# Tuning a minibinder against a DUF1436 protein

The starting design is a 63-residue minibinder that lies against the strands and loops of a DUF1436 domain-containing protein from Pseudomonas extremorientalis. Every structure and binding outcome here is computed, and none comes from an experiment.

Target: MNDVVKTAWADAGVNKELFYVTTYSGYRSSRADPQGVEHQSDTEIDDHVLGTLVLDALAHSRFVLPEPRSDVWIHPEATFDMDLYDRDLSTQRYDQWVSRTLERWGYKSKRALFKDMKKCSIERKEGHITFRPSHHEKLEVWTSKGINDARHVHIPSDSSPSEVGAALRLAFSRCT

Starting design: MEEEVYEIKFPGFQFWVRVDDFSDLFDDDDDDDDDVTVYFLNEDVFLIKNDDGNVYVLTVVDQ

A model of the two together, with the target as the first chain:
């Protein structure tokens, strides 16, 4: 009875130096998509700019499985990309993103980049955009521990870029 | 009756898991420097290895 709903995703983070917003793609789980966008900017940008980055990342999100299946119902709009789900390529993509980020922003280590970072999951489905705050569990792991659903931020999917940016900032303020 | 679930954001991935599957993943010592290596077997199952070399299986669930 629980049908999969077409969804677009992004991952957003902020620390003292930068915002980032990265396109995520998938079907039930999601991951960084090399065909999407990787936005990074300093923290002085306004809500309109921040919201524009979010909307651009969501617009590139793909609703995608690794391969066709006949044993379960597949949402008719889903496409297929085995490389997106390849374990070694996924690890390489993450490592490369970290390396580029460290170099661009002058960080000496992953610890310096991540130690004060806040992350929000962003998803667009069923006419709304939802921003989910997170808890910084380990250096490179964030979870929803201690974050109840009432702390999520919900806005209509046709919200203005400024409204999107403000919603993301509100969600970041609810991270722990 | 309804199992509690958490969203987890690992390096480059995000998905929902049952709380009981997640709570065993990290040591009780609360060291926030622990690293994990994420491996996935398919779209629904992730295999996680922590710094101690312990291996855990996480099944993706619906939120």

The binder's first strand pairs with the backbone of target W142 and S144, and its second with that of target S30. Acidic binder loops meet target R28, R69 and R111. Each round mutates the incumbent, meaning the best design so far.

## Round 1

Q: What happens with E7D in the first strand and D62H near the C-terminus?

A: Computed binding goes down, so the incumbent stays. The shorter D7 keeps its bonds to target S121, R132 and S144, but H62 gives up the salt bridge to target R28. Binder Q14 also loses its hydrogen bond to target S121. Either mutation could be responsible.

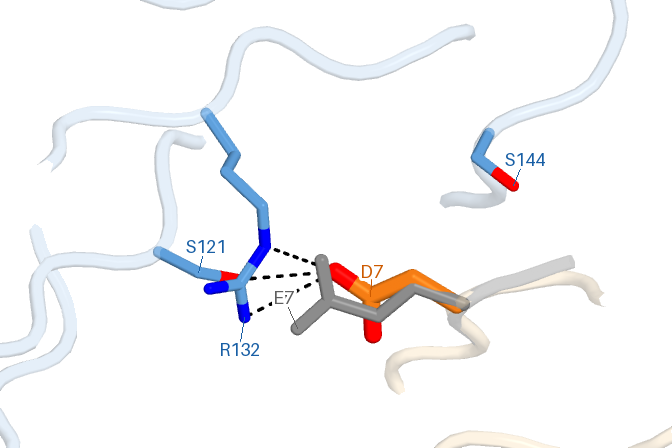
E7D beside target S121, R132 and S144, with the old side chain gray, the new one orange and target residues blue. Each close-up shows one of several predicted models, with close polar atoms joined by dashes; some don't hold up in repeat predictions, and the text doesn't count them.

## Round 2

Q: How does V36Y, in the third strand, fare?

A: It is predicted to bind better and becomes the incumbent. Valine makes no lasting contact, whereas tyrosine grazes target K138 and V141, and binder F26 now rests against target T143. The larger ring may help fill out this patch.

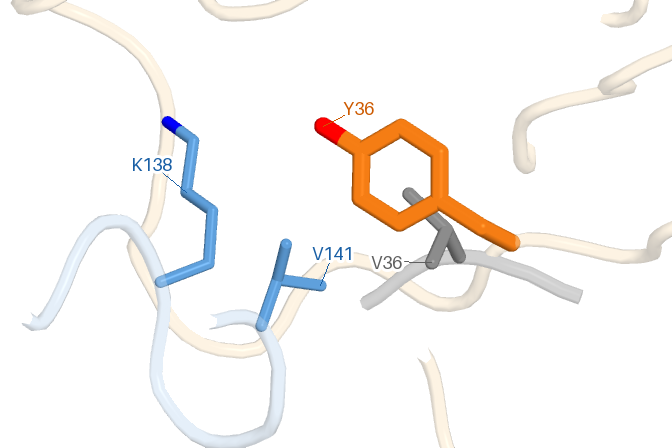
V36Y with target K138 and V141.

## Round 3

Q: What do the loop mutations F22Q and D32Y do?

A: They are expected to reduce affinity and are dropped. Glutamine loses the phenyl ring's packing against target E137, T143 and K145. Y32 gains a hydrogen bond to target H136 and packing on L139, but forfeits the salt bridge to target R111. The losses seem to outweigh the gains.

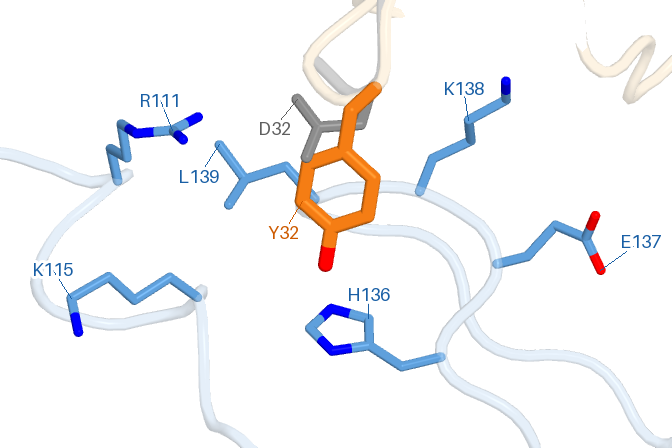
D32Y among target R111, H136, K138 and L139.

## Round 4

Q: What follows from F10Y in the first strand and D44V in a loop?

A: Computed binding falls sharply, and neither is kept. In the incumbent, F10 touches target V141 and D44 forms salt bridges with target R28 and R69. Valine cannot supply that charge, but the mutant cannot be placed reliably on the target, so the cause is uncertain.

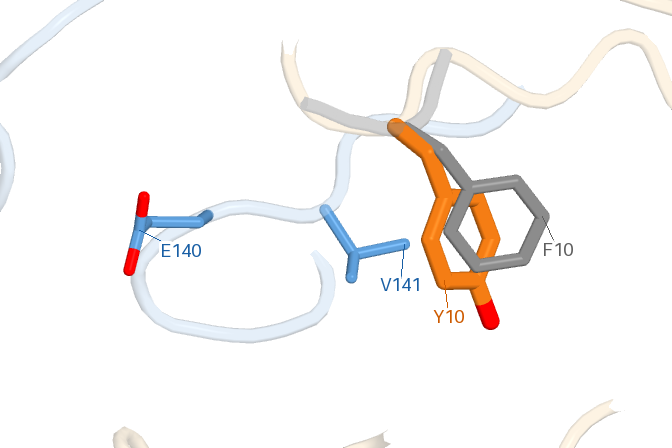
F10Y with target E140 and V141.

## Round 5

Q: What is the effect of D62Q, near the C-terminus?

A: It is predicted to be tolerated, with no gain, so the incumbent stands. The neutral amide only brushes target V4 and R28, and binder V60 loses its backbone hydrogen bond to that arginine. The salt bridge from D62 therefore looks dispensable.

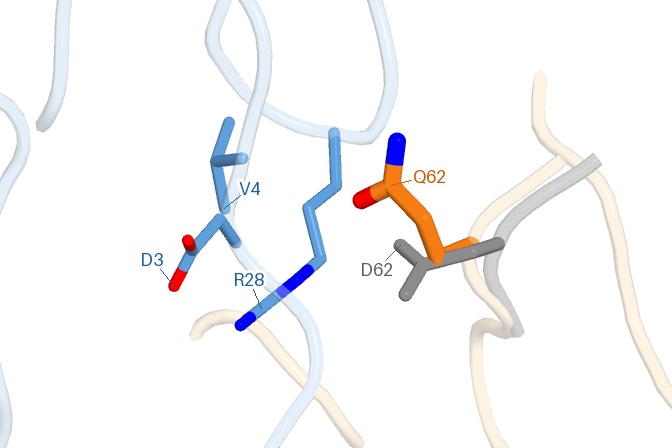
D62Q near target D3, V4 and R28.

## Round 6

Q: How does the first strand take F10W?

A: Computed binding is essentially unchanged, and F10 stays. Tryptophan sits on target V141 as phenylalanine does, so there appears to be room for a bigger ring. This casts suspicion on D44V in round 4, without clearing tyrosine's hydroxyl.

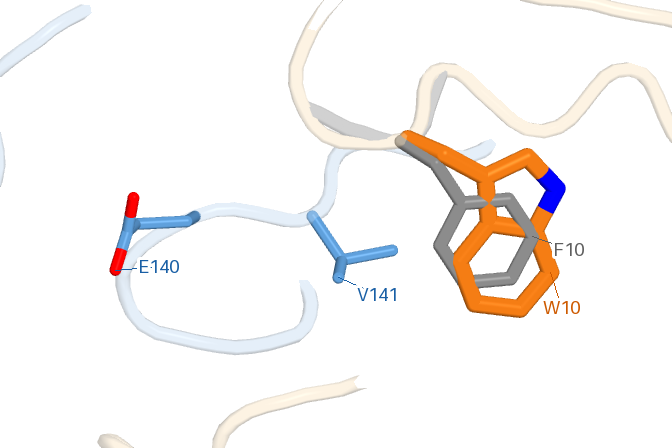
F10W with target E140 and V141.

## Round 7

Q: What about K9M in the first strand with Q63E at the C-terminus?

A: The pair is predicted to bind worse and is set aside. Methionine still lies against target K119 and W142 but loses the salt bridge to target D11 and the hydrogen bond to S121. E63, replacing a glutamine that is unengaged in the incumbent, pairs with target K125 and R132 but approaches the target's acidic E123.

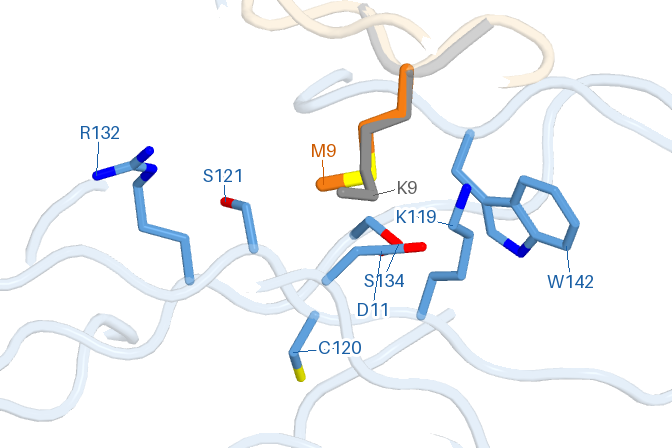
K9M among target D11, K119, S121 and W142.

## Round 8

Q: What does Y39W do in the third strand?

A: Computed binding holds level, so Y39 remains. Tryptophan lies more fully against target R87, which tyrosine only skims, yet the added contact brings no clear benefit.

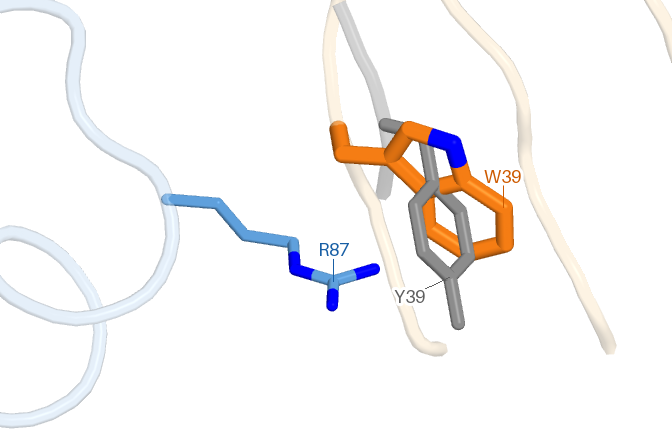
Y39W with target R87.

## Round 9

Q: How do P11E, in the loop after the first strand, and W16E, in the second strand, fare?

A: Together they are predicted to be damaging, and both are discarded. E11 still touches target Y94 but puts negative charge near target E140. E16 trades aromatic packing on target R132 for a salt bridge, and binder I8 loses contact with target T143. Repulsion, a looser loop or the missing ring could each contribute.

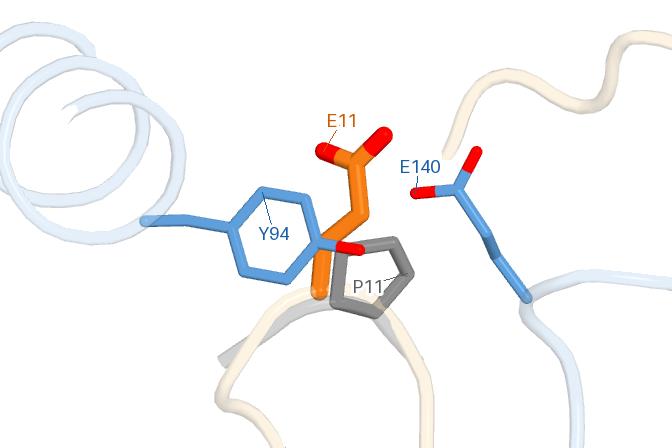
P11E with target Y94 and E140.

## Round 10

Q: What comes of F13L in the second strand and Q63R at the C-terminus?

A: Computed binding goes up greatly, making this the incumbent. Leucine keeps phenylalanine's contact with target R31. Position 63, previously free, gains a salt bridge to target D149 and a backbone hydrogen bond to target K125. Binder T37 also settles against target R87, and binder F40 against target P66 and Y85. The anchored tail is a plausible explanation, but neither mutation is tested alone.

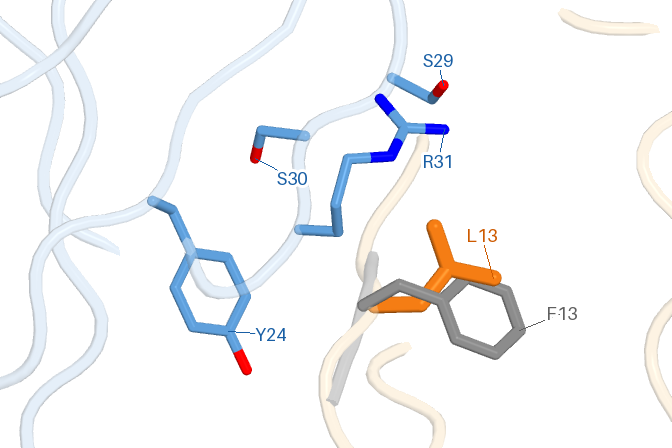
F13L beside target Y24, S29, S30 and R31.

## Round 11

Q: What does the loop mutation P11R do?

A: It is expected to reduce affinity severely and is rejected. Arginine keeps contact with target Y94 and pairs with target E140, but nears the target's positive K110. Binder L13 and Q14 lose contacts with target R31, S30 and S121, suggesting that rigid proline holds the second strand in position.

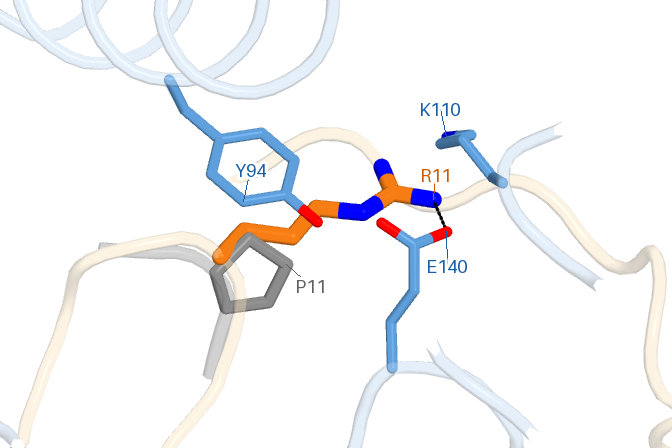
P11R with target Y94, K110 and E140.

## Round 12

Q: How does K9M behave alone?

A: It is predicted to bind worse, so lysine stays. Methionine preserves the backbone pairing with target W142 and fits against target K119, S121 and S134. However, the salt bridge to target D11 disappears, as do hydrogen bonds from binder positions 9 and 14 to target S121. Nonpolar packing apparently cannot replace this polar network.

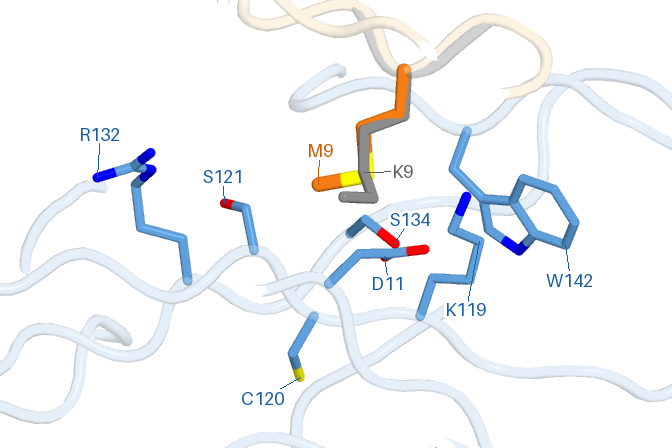
K9M among target D11, K119, S121, S134 and W142.

## Round 13

Q: What happens with V5T, early in the first strand?

A: The mutation is predicted to be neutral and is not adopted. Valine and threonine have similar shapes, and both only graze target S144.

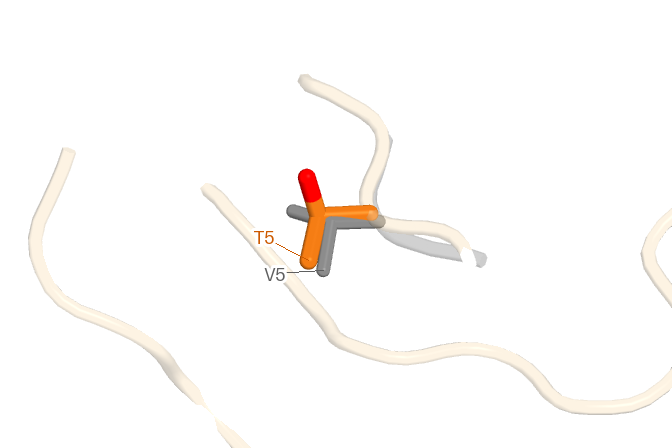
V5T, with no target residue near enough to draw.

## Round 14

Q: What if P11R is combined with F40Y in the third strand?

A: Computed binding drops steeply, leaving the incumbent in place. R11 again lies near target K110 and E140, and binder L13 and Q14 shed the same contacts as in round 11. Y40 keeps target Y85 but loses P66. Since P11R alone does comparable harm, it probably explains most of the drop.

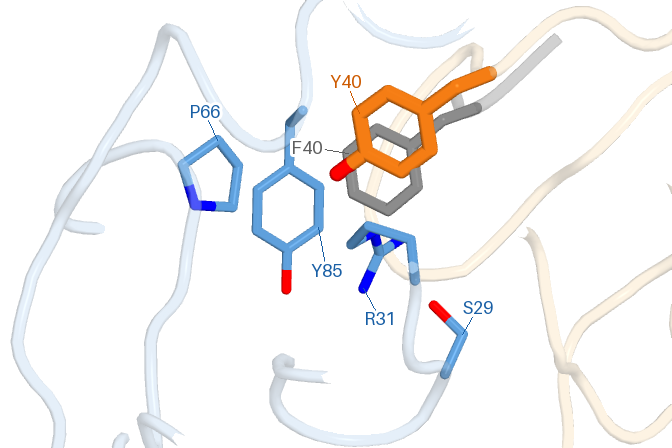
F40Y with target S29, R31, P66 and Y85.

## Round 15

Q: How does the third strand take Y39E?

A: It is predicted to be damaging and is not kept. Glutamate adds a salt bridge to target R87, but binder T37 loses its contact there, and binder E43 loses contacts with target Y27 and R28. Given the tolerance for tryptophan, this site seems to prefer a broad ring to an opposite charge.

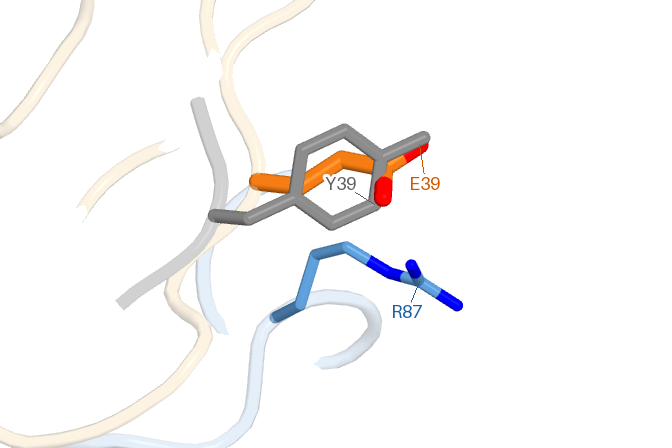
Y39E with target R87.

## Round 16

Q: What results from K9E and Q14K, in the first and second strands?

A: The design is predicted to bind far worse, and the incumbent holds. K14 takes over the salt bridge to target D11 but loses glutamine's packing and side-chain hydrogen bond with target S30. E9 pairs with target K119, yet sits near the target's acidic D11 and no longer bonds to S121. Repulsion may contribute, though the mutations' effects cannot be separated.

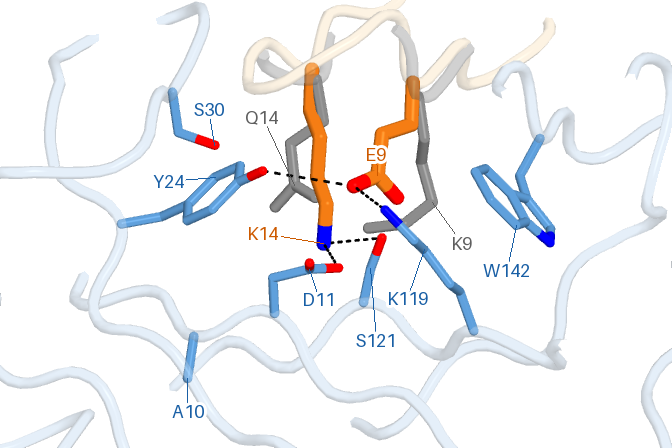
Q14K and K9E among target D11, Y24, S30, K119, S121 and W142.

## The final design

The best design comes from round 10. It carries F13L, V36Y and Q63R and is predicted to bind far better than the start, with a confidently modelled interface.

Final design: MEEEVYEIKFPGLQFWVRVDDFSDLFDDDDDDDDDYTVYFLNEDVFLIKNDDGNVYVLTVVDR

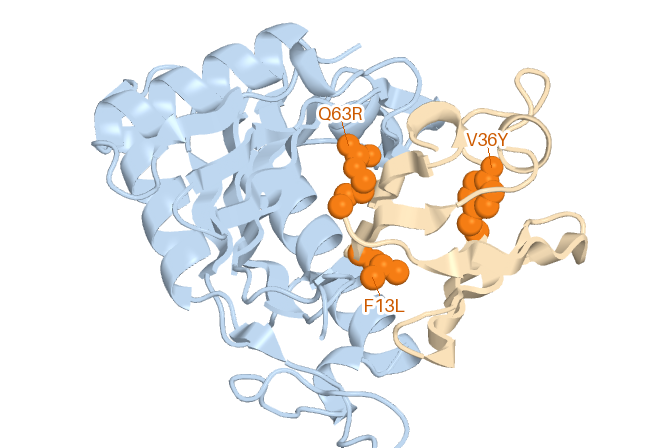
The final complex, with the target pale blue, the binder pale orange and side chains that differ from the start as orange spheres.

## What this target wants

The predictions favor a binder whose first two strands pair with the target's backbone, with P11 in the loop between them. They favor lysine at binder position 9, facing target D11, and glutamine at 14, bonding to target S30 and S121. Every round in which Q14 loses its bond to S121 lowers computed binding.

Around this core, aromatic side chains suit binder positions 10 and 36 by target V141, position 39 by target R87, and possibly 16 and 22. Leucine at 13 together with arginine at 63, which reaches target D149, is expected to enhance affinity. An acid at binder position 44, facing target R28, may be worth keeping, while positions 5 and 62 accept mild substitutions.

The predictions argue against removing the positive charge at binder position 9, putting a charged residue at 11, or trading the ring at 39 for an acid. A new salt bridge is no guarantee of better computed binding, particularly when neighboring contacts are lost along the way.